User: The target is the ribosome assembly RNA-binding protein YhbY from Desulfobacterales.

Target sequence: MEKLKGFEKKYLRGLAHGRKPLVLIGQKGVTPALFKAIDAALDTHELIKIKFNDFKEKDQKAAACDDIETQTGAVLVGTIGHMAIFYRPQADPDRRKIIIPGRPAKKNLSNI

Starting binder: MSREEIMERLIKILKPMNDLFAYFFKDDDENFAENLRALSPEVALEYVKAFANSLADEVSYNFDEEEARRIMREFRERTSALIALLERRLAAQ

This is the structural model for those sequences.
Amino acid sequence: MEKLKGFEKKYLRGLAHGRKPLVLIGQKGVTPALFKAIDAALDTHELIKIKFNDFKEKDQKAAACDDIETQTGAVLVGTIGHMAIFYRPQADPDRRKIIIPGRPAKKNLSNI
Amino acid sequence: MSREEIMERLIKILKPMNDLFAYFFKDDDENFAENLRALSPEVALEYVKAFANSLADEVSYNFDEEEARRIMREFRERTSALIALLERRLAAQ
């Protein structure tokens, strides 16, 4: 997948508007069990919110988000308060549930 | 109304929201207008709704509930008639 542009991240954050967090992360950080839950949620939804409970410092939240990106291959598309929004589309383009407007999903017809 | 004219009007709706992201929420998007002009007006229209939702979340977190509602209401009041017109013009093409 091509790297997300800033306006595309804004689109994904807007698409996540009103969604409830599917995963809650406590002070123990992202445990192996939580990585498995996050991976499964991304497989199902492609775009999820994660809520950080009891994180006292921005550095801890940022480190957890980096770990999630590394371990799951998801992209952090934004944070708002205690929420972080992650995006990971299905590897198979034909199975994707979320289409980013303006990205080519089929053969480029402008070459005709 | 040409497709290029529709696109420019949609960018004029999107630009104030993008400026708020950049100025108040530190969410800069260099080359915003240039990147959107490379897309179709149908695509730009989809971004209008998504940007408004993303902005509403940022405003809701950073302002109290009453002020957040006022900010978004004023934005929507200023833009809704034009958005509806542009949607109709695109659908007629």

All structures and binding outcomes here are predictions, not measurements.

The first round gives the binder asparagine in place of Asp29 and glutamate in place of Asp57. What happens?

Advisor: Asp29 touches target Gly6 and Phe7 and forms a salt bridge with Lys10; Asp57 meets target His17 and Ile80. The variant is expected to be a weaker binder. Glu57 keeps both partners and pairs with target Lys49, but Asn29 has no steady contact. Losing that loop's hold may outweigh the gain.

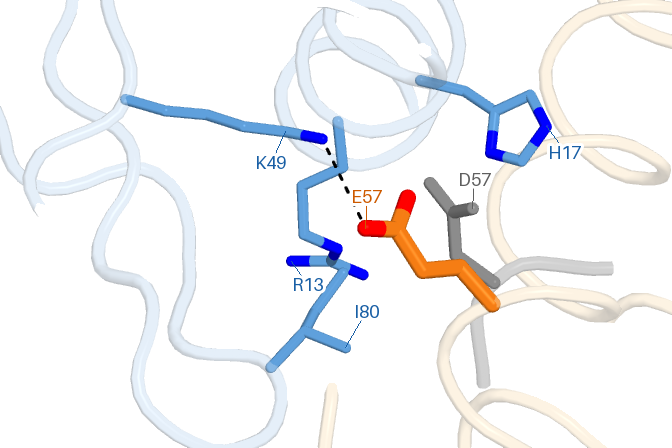
Glutamate (orange) in place of Asp57 (gray), with target Arg13, His17, Lys49 and Ile80 (blue). The close-ups each come from a single predicted structure, whose polar contacts are dashed; the text counts only contacts that most of the models share.

User: What about glutamate in place of both Asp27 and Ala52?

Advisor: Asp27 forms salt bridges with target Lys10 and Arg13; Ala52 has no steady contact. A weaker binder is expected. Glu27 keeps both bridges and Glu52 finds no partner, while binder Leu39 loses target Gly102. These small changes leave the cause unclear.

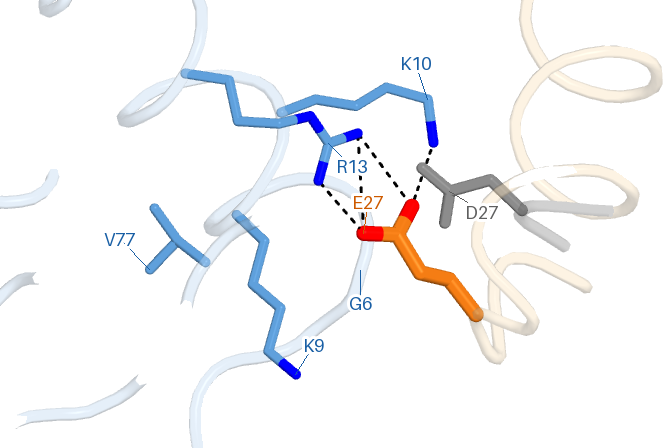
Glutamate in place of Asp27 near target Lys10 and Arg13, with the old binder laid onto the new pose.

User: Tyrosine in place of Asp57, and arginine in place of Tyr61?

Advisor: On the binder's third helix, Asp57 hydrogen-bonds to target His17 and Tyr61 lies against target Ile80 and Gly81. This is expected to be a much weaker binder. No reliable complex emerges; perhaps the bulky ring fits poorly beside His17.

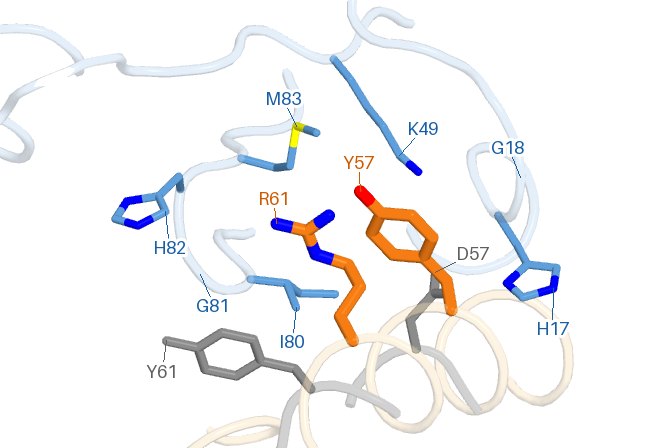
Tyrosine in place of Asp57 and arginine in place of Tyr61, laid onto the earlier pose near target His17, Ile80 and Gly81.

User: Alanine in place of Phe32, and glutamine in place of Tyr61?

Advisor: Phe32, on the second helix, contacts target Phe7; Tyr61 covers target Ile80 and Gly81. The prediction is a much weaker binder. Gln61 keeps Ile80 and hydrogen-bonds to Gly81's backbone, but Ala32 loses Phe7 and binder Asp29 loses several contacts. The missing ring at 32 plausibly supports that whole patch.

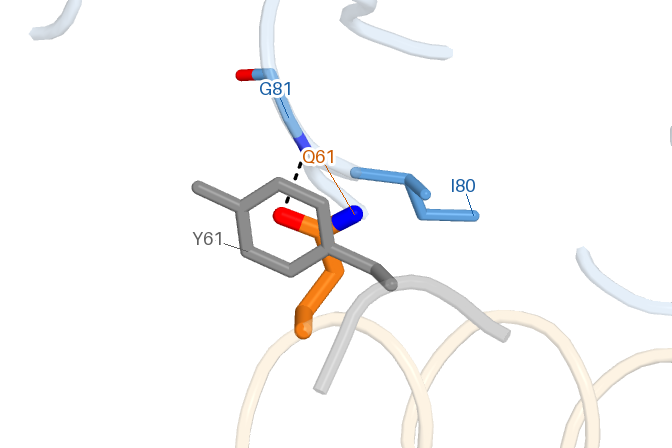
Glutamine in place of Tyr61, with target Ile80 and Gly81.

User: Phenylalanine in place of Asp29, and serine in place of Asp57?

Advisor: These aspartates hydrogen-bond to the target's Phe7 backbone and His17, respectively. A much weaker binder is expected, with no dependable placement. Disturbing two separate polar anchors together may be too costly.

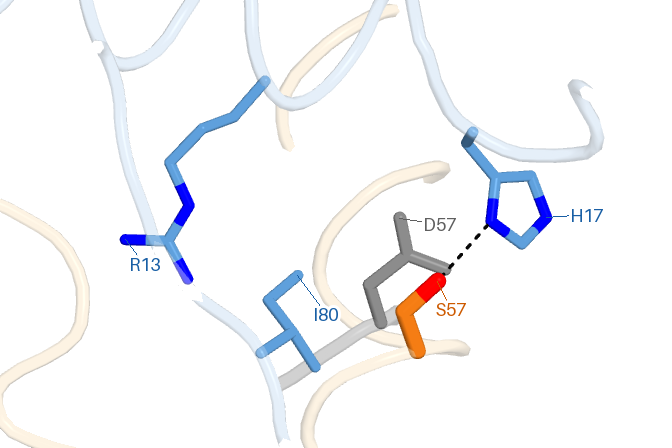
Serine in place of Asp57, with target Arg13, His17 and Ile80.

User: Aspartate in place of Ala50, and threonine in place of Tyr61?

Advisor: Ala50 sits against target Tyr11, and Tyr61 against target Ile80 and Gly81. This too is expected to be a much weaker binder. Its position is uncertain, but burying a charge beside Tyr11 and shrinking the cover over Ile80 could both hurt.

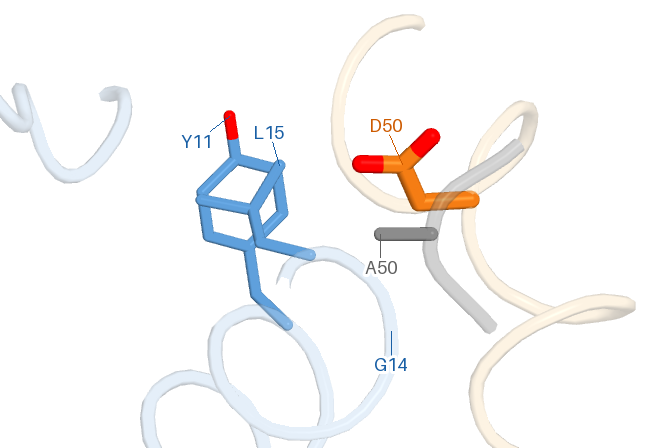
Aspartate in place of Ala50, with target Tyr11, Gly14 and Leu15.

User: Arginine in place of Asn18, and glutamate in place of Tyr61?

Advisor: Asn18, on the first helix, grazes target Lys10; Tyr61 rests on target Ile80 and Gly81. The pair is expected to make a much weaker binder. With no trustworthy complex, contacts cannot explain why.

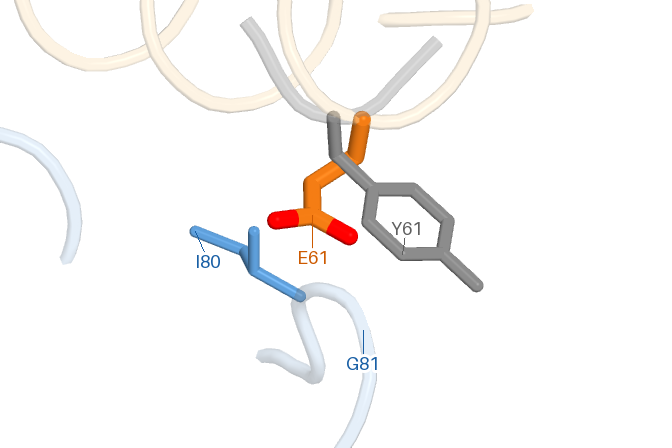
Glutamate in place of Tyr61, with target Ile80 and Gly81.

User: Leucine in place of Phe21, and phenylalanine in place of Tyr61?

Advisor: Phe21 leans on target Lys10, and Tyr61 on target Ile80 and Gly81. This is expected to be a much stronger binder, and it becomes the best design so far, carrying both swaps forward.

Leu21 keeps Lys10 and adds a backbone hydrogen bond to target Arg13, while Phe61 keeps both partners. Binder Asn18 settles against Lys10, and binder Phe25 reaches target Leu76 and Val77. The smaller leucine may let the first helix sit closer, and a ring without a hydroxyl may suit nonpolar Ile80, but neither swap is isolated.

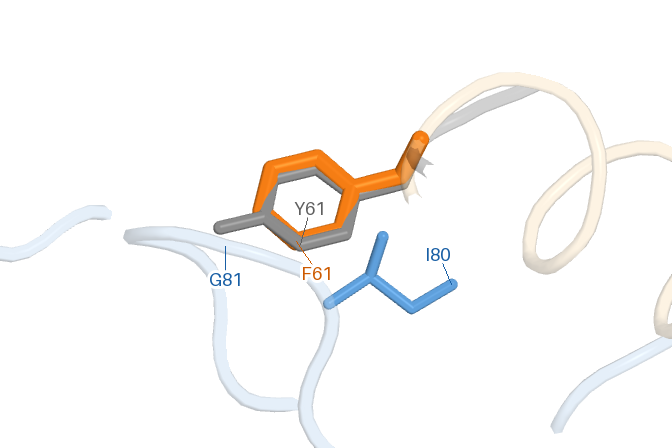
Phenylalanine in place of Tyr61, with target Ile80 and Gly81.

User: On that design, alanine in place of Leu39 and isoleucine in place of Glu46?

Advisor: Leu39, in a loop, touches target Phe7 and Gly102; Glu46 touches target Pro101. A much weaker binder is expected. No reliable arrangement is found, possibly because alanine removes hydrophobic cover from Phe7.

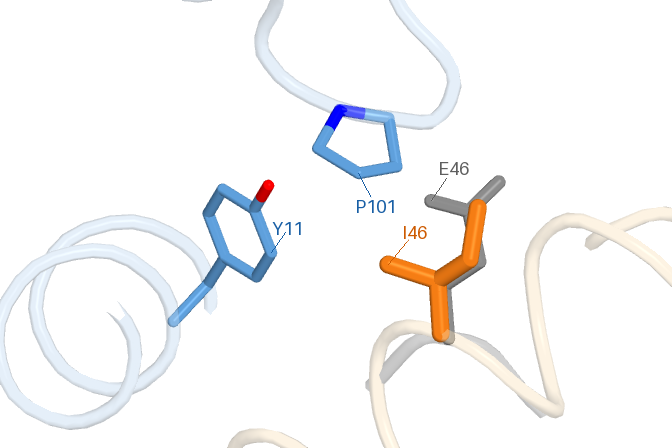
Isoleucine in place of Glu46, with target Tyr11 and Pro101.

User: Methionine in place of Leu21, and isoleucine in place of Phe51?

Advisor: Leu21 contacts target Lys10 and Arg13; Phe51 contacts target Phe7 and Lys10. The result is expected to be a much weaker binder. Both new residues keep only Lys10, and binder Phe25 shifts onto target Ile80. Lost aromatic packing on Phe7 may contribute, as may the lost hydrogen bond to Arg13.

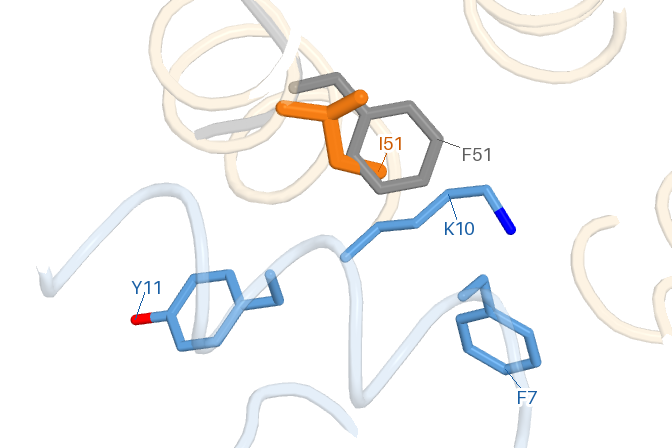
Isoleucine in place of Phe51, with target Phe7, Lys10 and Tyr11.

User: Glutamate in place of Val43, and leucine in place of Ser54?

Advisor: On the third helix, Val43 touches target Pro101 and Gly102, and Ser54 touches target Arg13. A stronger binder is expected, so both swaps join the best design so far.

Glu43 keeps Pro101 and hydrogen-bonds to Gly102's backbone. Leu54 spans target Lys10 and Arg13, although binder Leu21 loses its contacts with them. Leucine probably suits the long hydrocarbon stems of these charged residues, but the new hydrogen bond could matter as well.

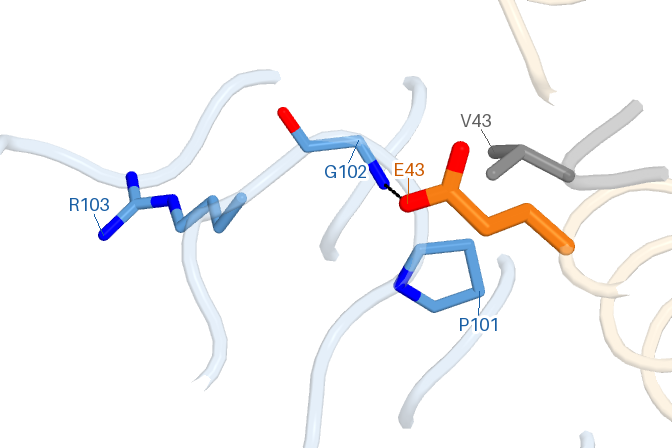
Glutamate in place of Val43, with target Pro101, Gly102 and Arg103.

User: From there, methionine in place of Leu54 and lysine in place of Glu58?

Advisor: Leu54 lies across target Lys10 and Arg13; Glu58 skims target Thr79 and Ile80. This is expected to be a weaker binder. Both replacements keep those contacts, but binder Phe25 loses Arg13. Added positive charge near this basic surface may also be unfavorable.

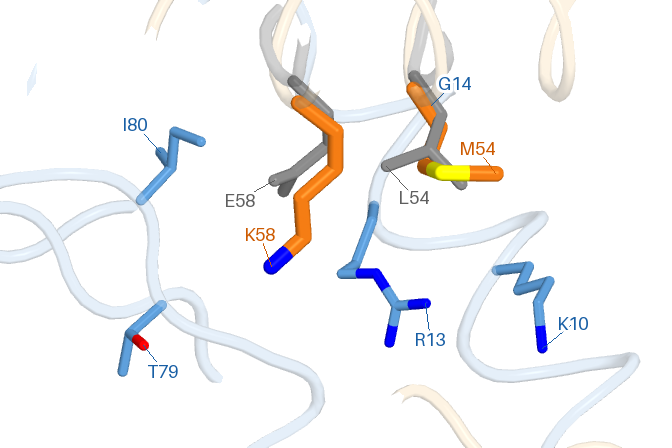
Methionine in place of Leu54 and lysine in place of Glu58, with target Lys10, Arg13, Thr79 and Ile80.

User: Asparagine in place of Asp29, and glutamate in place of Phe61?

Advisor: Asp29 holds target Gly6 and Phe7, now without its salt bridge; Phe61 covers target Ile80 and Gly81. Predicted binding is about the same, so neither swap is kept. Asn29 disengages and Glu61 keeps only Ile80, but binder Asp28 picks up target Gly6 and Lys10, perhaps compensating. Both residues appear in earlier losing rounds, so context seems to matter.

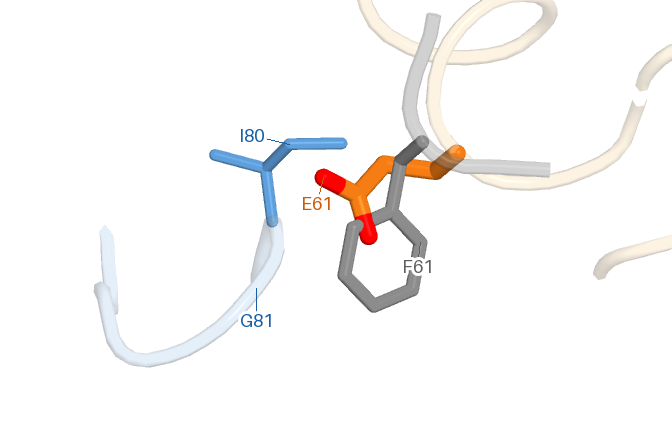
Glutamate in place of Phe61, with target Ile80 and Gly81.

User: Lysine in place of Phe32, and aspartate in place of Glu43?

Advisor: Phe32 meets target Phe7, while Glu43 engages target Pro101 and Gly102. The expectation is a much weaker binder. Asp43 preserves its contacts, whereas Lys32 loses Phe7. As with alanine there, the missing ring is the likelier cause.

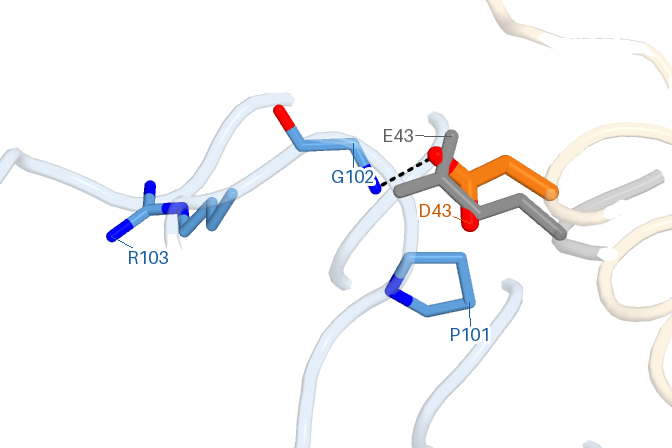
Aspartate in place of Glu43, with target Pro101, Gly102 and Arg103.

User: Glutamate in place of Asp27, and valine in place of Ala50?

Advisor: Asp27 now only brushes target Arg13; Ala50 sits on target Tyr11 and Gly14. An about equally strong binder is expected, and the best design so far stands. Glu27 has no steady partner, while Val50 adds target Leu15. There appears to be room for a slightly larger nonpolar group.

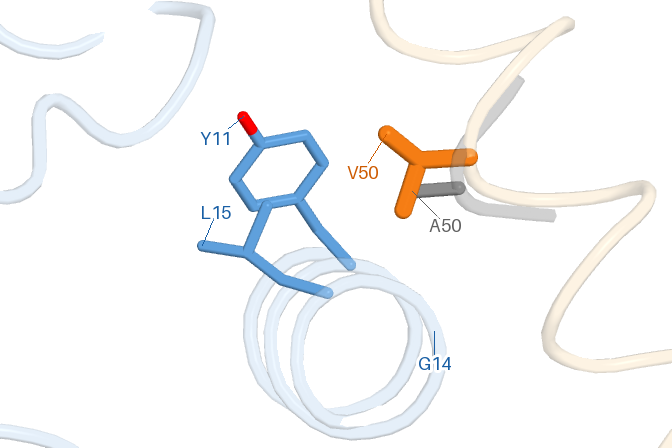
Valine in place of Ala50, with target Tyr11, Gly14 and Leu15.

User: Glutamate in place of Asp27, with isoleucine in place of Glu46?

Advisor: Asp27 and Glu46 lightly touch target Arg13 and Tyr11, respectively. Expected binding is essentially unchanged, and neither swap carries forward. Glu27 grazes target Gly6, and Ile46 rests against target Tyr11 and Pro101. This tolerance points to Ala39 as the earlier problem, though the background differs.

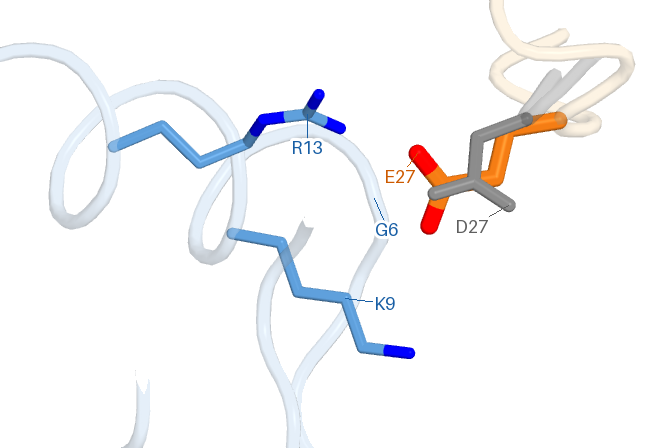
Glutamate in place of Asp27, with target Gly6, Lys9 and Arg13.

User: Arginine in place of Asn18, and phenylalanine in place of Leu54?

Advisor: Asn18 hydrogen-bonds to target Lys10, and Leu54 covers target Lys10 and Arg13. This is expected to be a comparable binder and is not adopted. Arg18 touches Lys10 without the hydrogen bond, and Phe54 keeps both partners, suggesting a ring can also cover those stems.

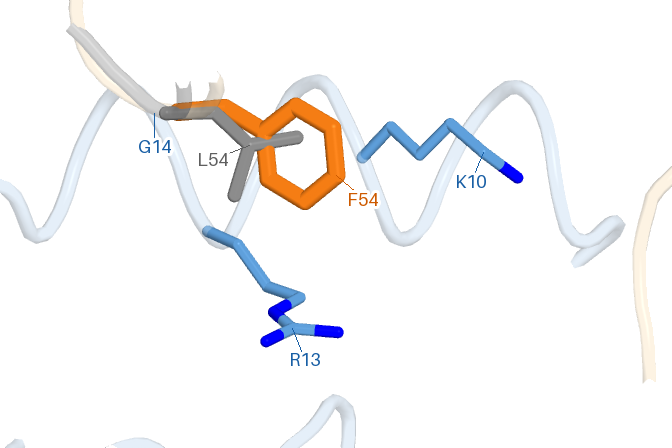
Phenylalanine in place of Leu54, with target Lys10, Arg13 and Gly14.

User: Which design is best overall, and what does this target want?

Advisor: The best combines Leu21, Glu43, Leu54 and Phe61, and is expected to be a much stronger binder than the start.

Final sequence: MSREEIMERLIKILKPMNDLLAYFFKDDDENFAENLRALSPEEALEYVKAFANLLADEVSFNFDEEEARRIMREFRERTSALIALLERRLAAQ

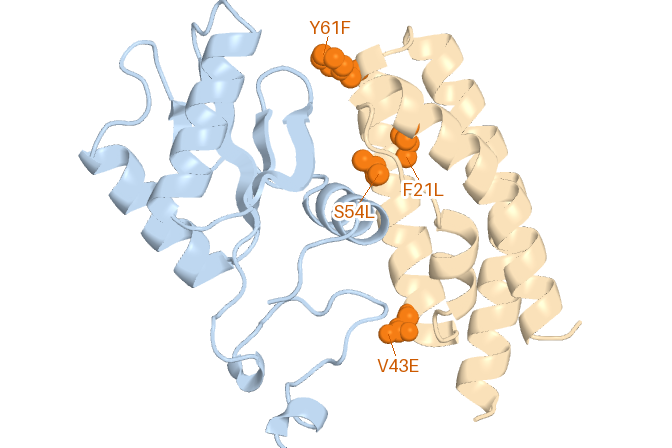
The whole final complex, target pale blue and binder pale orange, with side chains that differ from the start as orange spheres.

The predictions favor surrounding target Phe7 with aromatic and nonpolar groups, including binder Phe32, Leu36, Leu39 and Tyr47. They favor leucine or phenylalanine at binder position 54 across target Lys10 and Arg13, and a small nonpolar residue at 50 against target Tyr11. Phenylalanine at 61 suits target Ile80, though it is not indispensable. Binder Glu43 and Asp57 supply hydrogen bonds to the target's Gly102 backbone and His17.

Since the swaps come in pairs, lessons about single positions remain inferences. The predictions argue against removing the binder's rings at 32 or 51, trimming Leu39, or placing an acid at 50, a tyrosine at 57 or a lysine at 58.